Biochemist: The target is a bacterial putative restriction endonuclease domain-containing protein.

Target sequence: MSDSLVLPAPGMATYADVEALPERYVGELIDGTLYAQARPASPHARAASQIGGHLLVAFDGPGGVEGGPPGGWWILDEPELHFGADVLVPDIAGWRRDRMPRLAAKPWFSEAPDWLCEVASPATCRLDRGLKLGRYHKAGVGHVWLVEPLSRRIEVFRRSDEGWVLVAHHFDDDVVGIEPFERLPLTLADLWLDLEPVQEA

Starting minibinder: MKKKFKFKGKEYEIEVDGDLISFSGDADIVTDKPKEFAEEFKKIFEKEEGIKVEPVIIYDKKEDQFYFILYNKDKPNRIKE

The two are predicted to dock like this:
């Protein structure tokens, strides 16, 4: 039962506590407070896989080949980000290769992504929109996508000195190039599940 | 849940949704100094409400409005199912 999970008192957790979580949880550490979330259901997994797959094919390569993909990025699934003692795990993150020429073999990254994506559920969206968005800004992340698969929605945030600029919403079956990846039109209909309503007994 | 909060002689309607507290304001309220506005609001809010919050500033470009989100740091919902 998830009710039996006992976390250190707020402000008292460390990375060792993140590593000690049961495997069914993803742990994040912010100001010494450990946050644990259960593994996602299929709407989240579908959206994350589709976004990551499309971006990886188009952008995770050297680029510069005529007629080939744009490239120029590293695109990673669930990278563990360490900003000081804070530990955050976005669903997907990207670094421009001209800012990070090598992708070193290491268990986490301290370099702020140029872009990241959080695929949220009703259970996780408040932490994503609140505390995590603030910490990504402090770390210097350039863009954030907040994706809500049950609402079939993407919010696009661009960093400014003051905070975040919400530059766009995208919905449902839009076909659109989304900053910073404008060169790849995404067909948003591919991101969502086409679930029939559950028949009630 | 919505409630009213007075700050520097003006009333703001704030929305409370679990550990997330938010409100919006026209750009002309905070046009030049949104960081200073947010920090002053946080200071007074924490004193009057007795909780600690962390502000996030969002500028909605299409509607030309600021949204201020005050994440409640005292009673975070730490286990997400």

All structures and outcomes here come from computed predictions, with no affinity measured. How does the binder mutant D19E/R78Q fare?

Structural biologist: It ranks better than the start and becomes the running best. In a binder loop, the longer Glu19 lies against target Arg126, which Asp19 only grazes. Gln78 gives up the arginine's contacts with target Leu7 and Tyr35 but adds a hydrogen bond to the backbone of target Leu34. Either swap could be responsible.

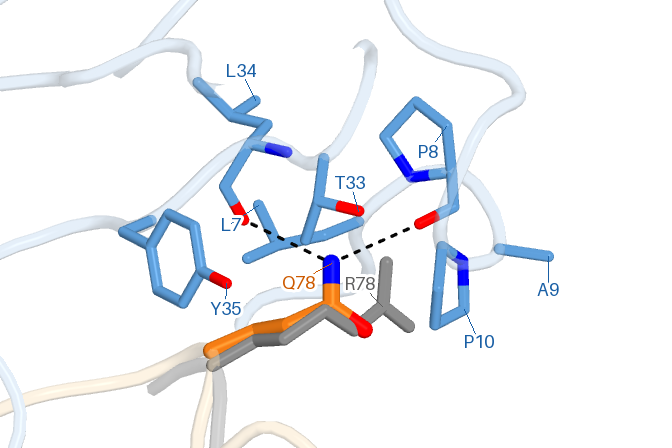
R78Q near target Leu7, Pro8, Leu34 and Tyr35, with the old side chain gray, the new one orange and target residues blue. Each close-up shows one of several predicted models, with close polar atoms joined by dashes; the discussion ignores those that don't recur across predictions.

Biochemist: What about G18L/L20H on that design?

Structural biologist: It scores far below the running best. Leu18 finds no lasting partner, and His20 meets target Arg126 as the leucine does, while binder Glu19 loses its close contact there. Replacing a flexible glycine may strain this loop, though the histidine could also be at fault.

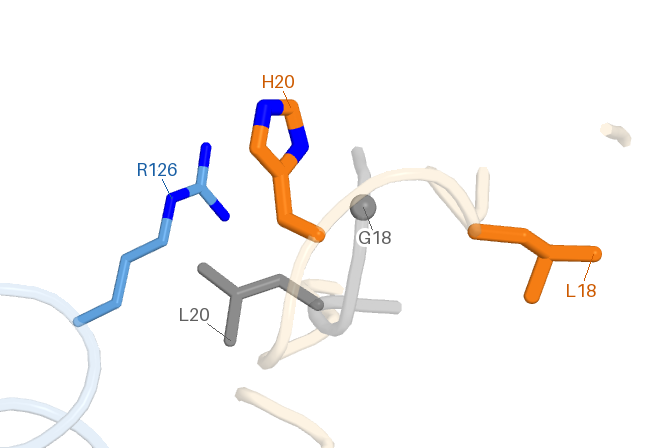
G18L/L20H beside target Arg126, with the old binder laid onto the new pose.

Biochemist: And N77I/E81R?

Structural biologist: That mutant ranks far lower. Both positions, in the binder's tail, only brush the target before and after. Contacts with target Arg126, Leu131 and Leu133 disappear elsewhere, but the local changes don't explain why.

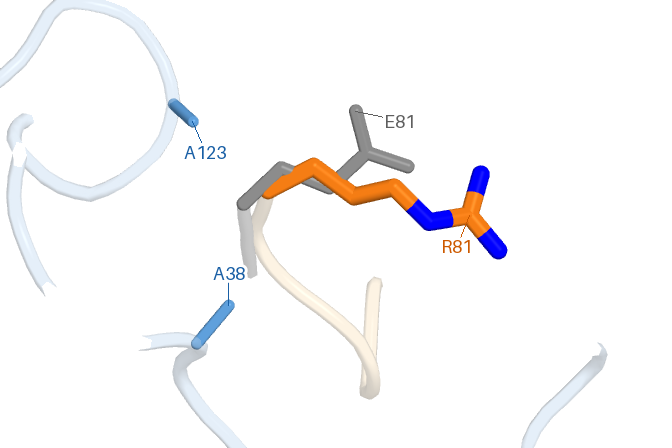
E81R near target Ala38 and Ala123.

Biochemist: What does K35E/Y71E do?

Structural biologist: It is predicted to bind far worse. In the binder's helix, Glu35 loses the lysine's hydrogen bond to the backbone of target Asp161. On a binder strand, Glu71 hydrogen-bonds to the backbone of target Leu131 but loses the tyrosine's contact with target Leu127. A charge probably suits that greasy helical surface poorly.

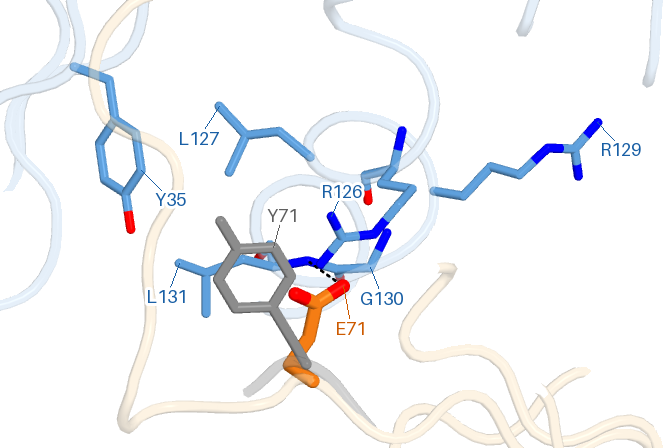
Y71E by target Leu127, Gly130 and Leu131.

Biochemist: How about Y67E/K80L?

Structural biologist: This one is superior by the score and takes over as the running best. Tyr67, on a binder strand, has no consistent partner, whereas Glu67 forms a salt bridge with target Arg129. Leu80 keeps the backbone hydrogen bonds to target Ala36 and Ala38 and the contact with target Thr124, but loses target Gln37 and Leu127. The new charge pair is a plausible cause, though it isn't isolated.

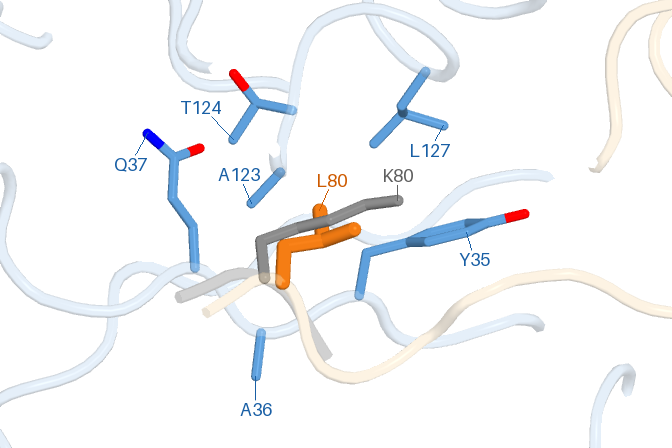
K80L among target Ala36, Gln37, Thr124 and Leu127.

Biochemist: What happens with E40N/E54D?

Structural biologist: It ranks about level, so the running best stays. Binder position 40 makes no regular contact either way. The shorter Asp54, on a strand, lets go of target Leu131 but keeps the salt bridge with target Arg135.

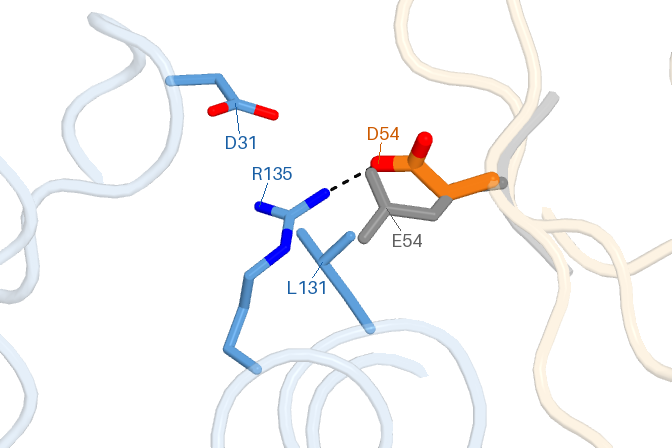
E54D near target Asp31, Leu131 and Arg135.

Biochemist: And Y59W/Y71K?

Structural biologist: It is far inferior by the score. Trp59 preserves the strand's backbone pairing with target Trp164 and Leu166. Lys71 gains a salt bridge with target Asp31, but sits near the like charge of target Arg135 and leaves target Leu127 and Gly130. I suspect the lost ring matters more than the added bridge.

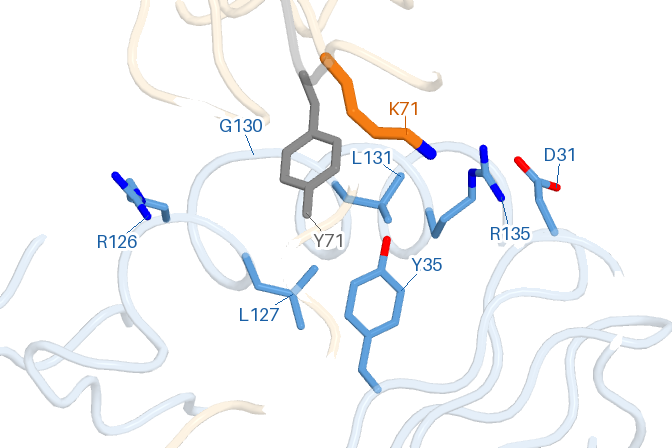
Y71K among target Asp31, Leu127, Gly130 and Arg135.

Biochemist: Where does D17E/I69N land?

Structural biologist: It scores about the same as the running best and isn't kept. Glu17 touches target Arg126 without the aspartate's salt bridge, and Asn69 only skims target Arg129, against which the isoleucine rests. Neither original strand contact seems essential, perhaps because binder Glu19 and Glu67 also engage those arginines.

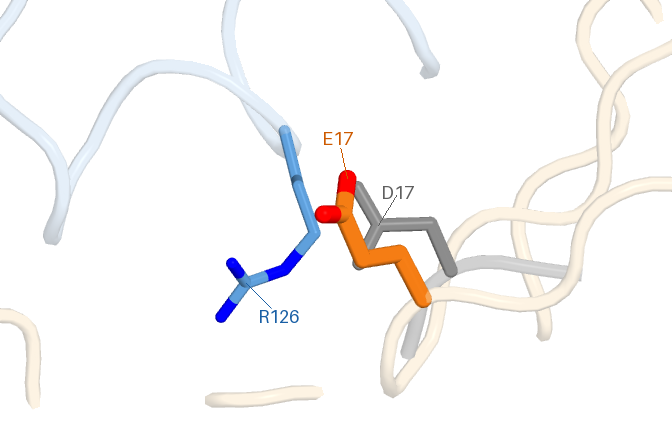
D17E beside target Arg126.

Biochemist: What about Y71F/P76G?

Structural biologist: The rank is essentially unchanged, and neither swap carries forward. Phe71 covers target Leu127, Gly130 and Leu131 just as the tyrosine does, suggesting the hydroxyl is dispensable. Gly76 drops the loop proline's contacts with target Pro10, Thr33 and Tyr35 at no evident cost.

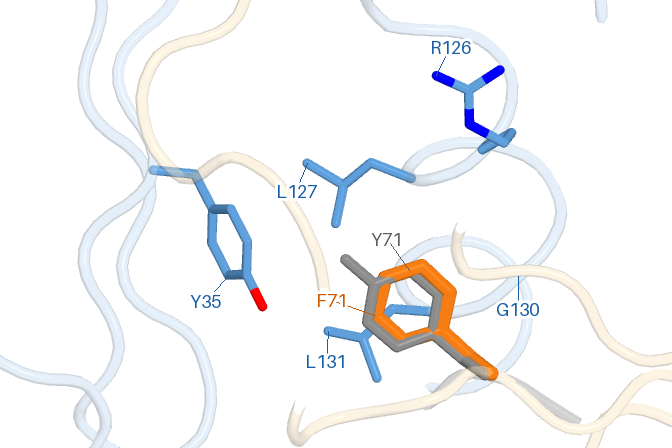
Y71F by target Leu127, Gly130 and Leu131.

Biochemist: And E19D/Q78R, which restores the starting residues?

Structural biologist: It ranks about even with the running best, which stands. Asp19 loses the salt bridge with target Arg126, while Arg78 regains target Leu7 and Tyr35 and loses the hydrogen bond to target Leu34. The earlier gain at these positions may depend on the rest of the binder.

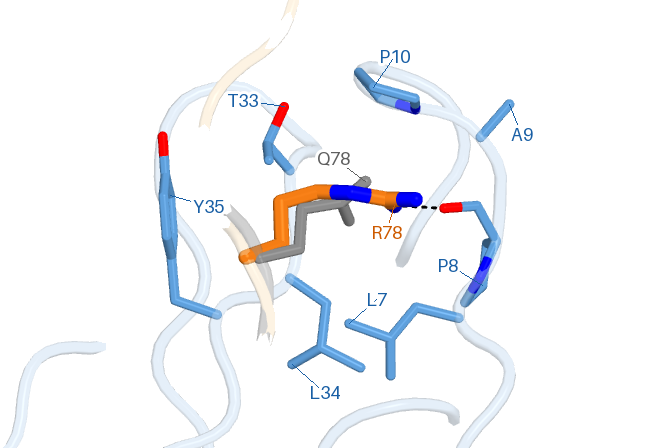
Q78R near target Leu7, Leu34 and Tyr35.

Biochemist: How does D17T/Y71I do?

Structural biologist: It ranks far worse. Thr17 touches target Arg126 but cannot form a salt bridge. Ile71 keeps target Gly130 and Leu131 yet misses target Leu127. Since losing that bridge is tolerated in D17E/I69N, position 71 is the likelier cause: being hydrophobic may not suffice without a ring's reach.

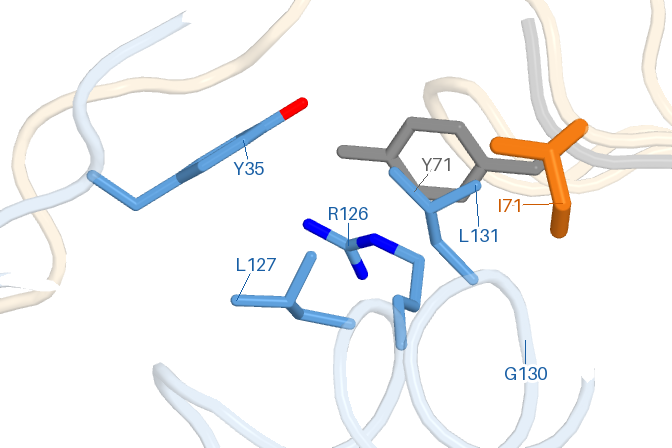
Y71I near target Leu127, Gly130 and Leu131.

Biochemist: What about K35E/E54S?

Structural biologist: It scores on a par with the running best and is set aside. Glu35 drifts from target Glu162, and Ser54 replaces the salt bridge to target Arg135 with a hydrogen bond. Tolerating K35E here points to Y71E as the earlier problem, although the backgrounds differ.

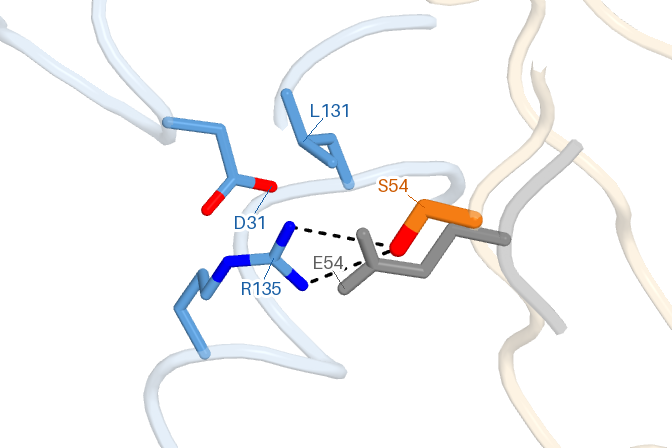
E54S near target Asp31, Leu131 and Arg135.

Biochemist: And P34Y/I79V?

Structural biologist: That mutant ranks lower. Tyr34, in the binder's helix, loses the proline's contact with target Glu162. Val79 still meets target Leu5 and Leu7, but its smaller side chain may cover them less well. Either could account for the drop.

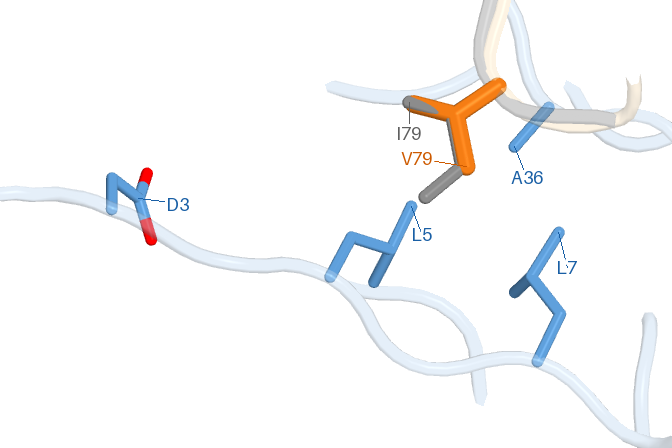
I79V beside target Leu5 and Leu7.

Biochemist: What comes of E54D/E81L?

Structural biologist: It ranks much the same, leaving the running best in place. Asp54 keeps the bridge to target Arg135. Leu81 trades a hydrogen bond with target Tyr25 for contact with target Ala38 and removes a like charge near target Asp3, while binder Leu80 loses its backbone bond to that alanine. These changes may cancel.

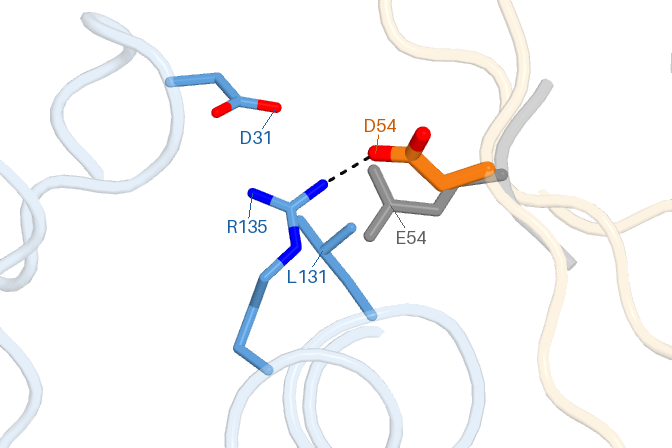
E54D among target Asp31, Leu131 and Arg135.

Biochemist: How about V56E/L80Y?

Structural biologist: It is predicted to bind worse. On a binder strand, Glu56 exchanges the valine's hydrophobic contact with target Leu133 for a hydrogen bond to the backbone of target Gly134. Tyr80 adds contacts with target Gln37, Ala123 and Leu127. A charge in the valine's place may cost more than those contacts repay.

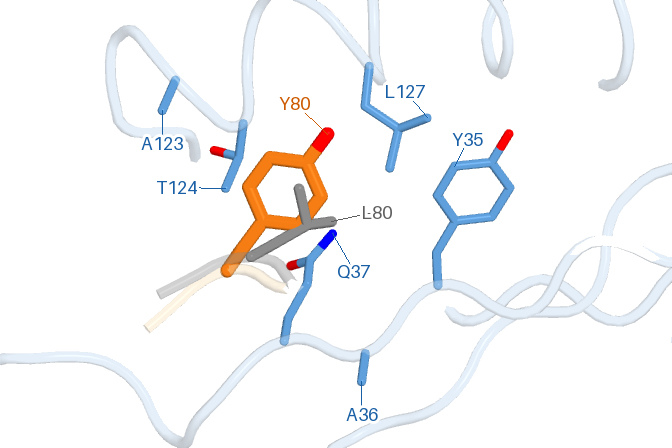
L80Y among target Gln37, Ala123, Thr124 and Leu127.

Biochemist: And Y59L/E81R?

Structural biologist: It scores below the running best. Leu59 keeps its backbone pairing but loses target Val165, and nearby binder Lys61 loses its backbone bond to target Leu166, suggesting a fraying strand. Arg81 forms a salt bridge with target Asp3 but leaves target Tyr25. Both mutants carrying it rank lower, so it is also suspect.

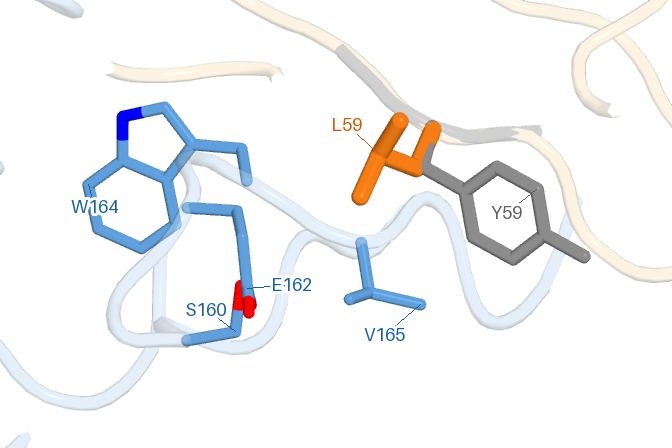
Y59L beside target Trp164 and Val165.

Biochemist: Which design is best overall?

Structural biologist: The one carrying D19E/Y67E/R78Q/K80L. It ranks far above the start, with a confidently predicted interface.

Final sequence: MKKKFKFKGKEYEIEVDGELISFSGDADIVTDKPKEFAEEFKKIFEKEEGIKVEPVIIYDKKEDQFEFILYNKDKPNQILE

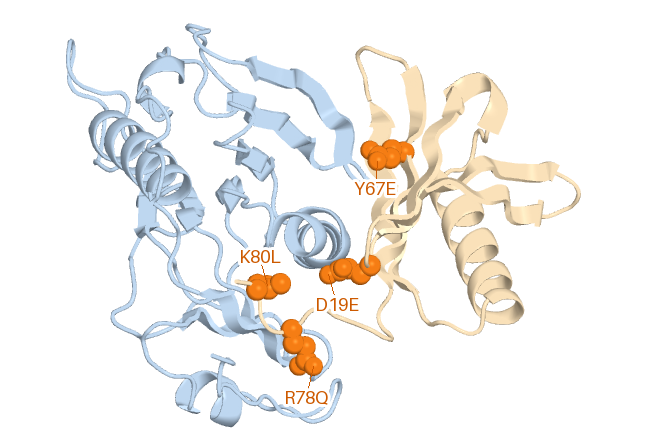
The final complex, with the target pale blue, the binder pale orange and side chains that differ from the start as orange spheres.

Biochemist: So what does this target want from a binder?

Structural biologist: The predictions favor a binder held by backbone pairing in two places: Ile57, Tyr59 and Lys61 along target Trp164 and Leu166, and Gln78 and Leu80 along target Ala36 and Ala38. The clearest side-chain preference is an aromatic ring at binder position 71, spanning target Leu127, Gly130 and Leu131. Acidic residues at binder positions 17, 19 and 67 complement target Arg126 and Arg129, though not every bridge seems necessary, and binder position 54 accepts glutamate, aspartate or serine near target Arg135.

More tentatively, they favor keeping binder Val56 against target Leu133 and Ile79 against target Leu5 and Leu7, along with Gly18, Leu20, Pro34 and Tyr59 in the binder. They disfavor a charged or short branched residue at binder position 71, glutamate at 56 and arginine at 81. Because every swap comes paired with another, each of these preferences remains an inference.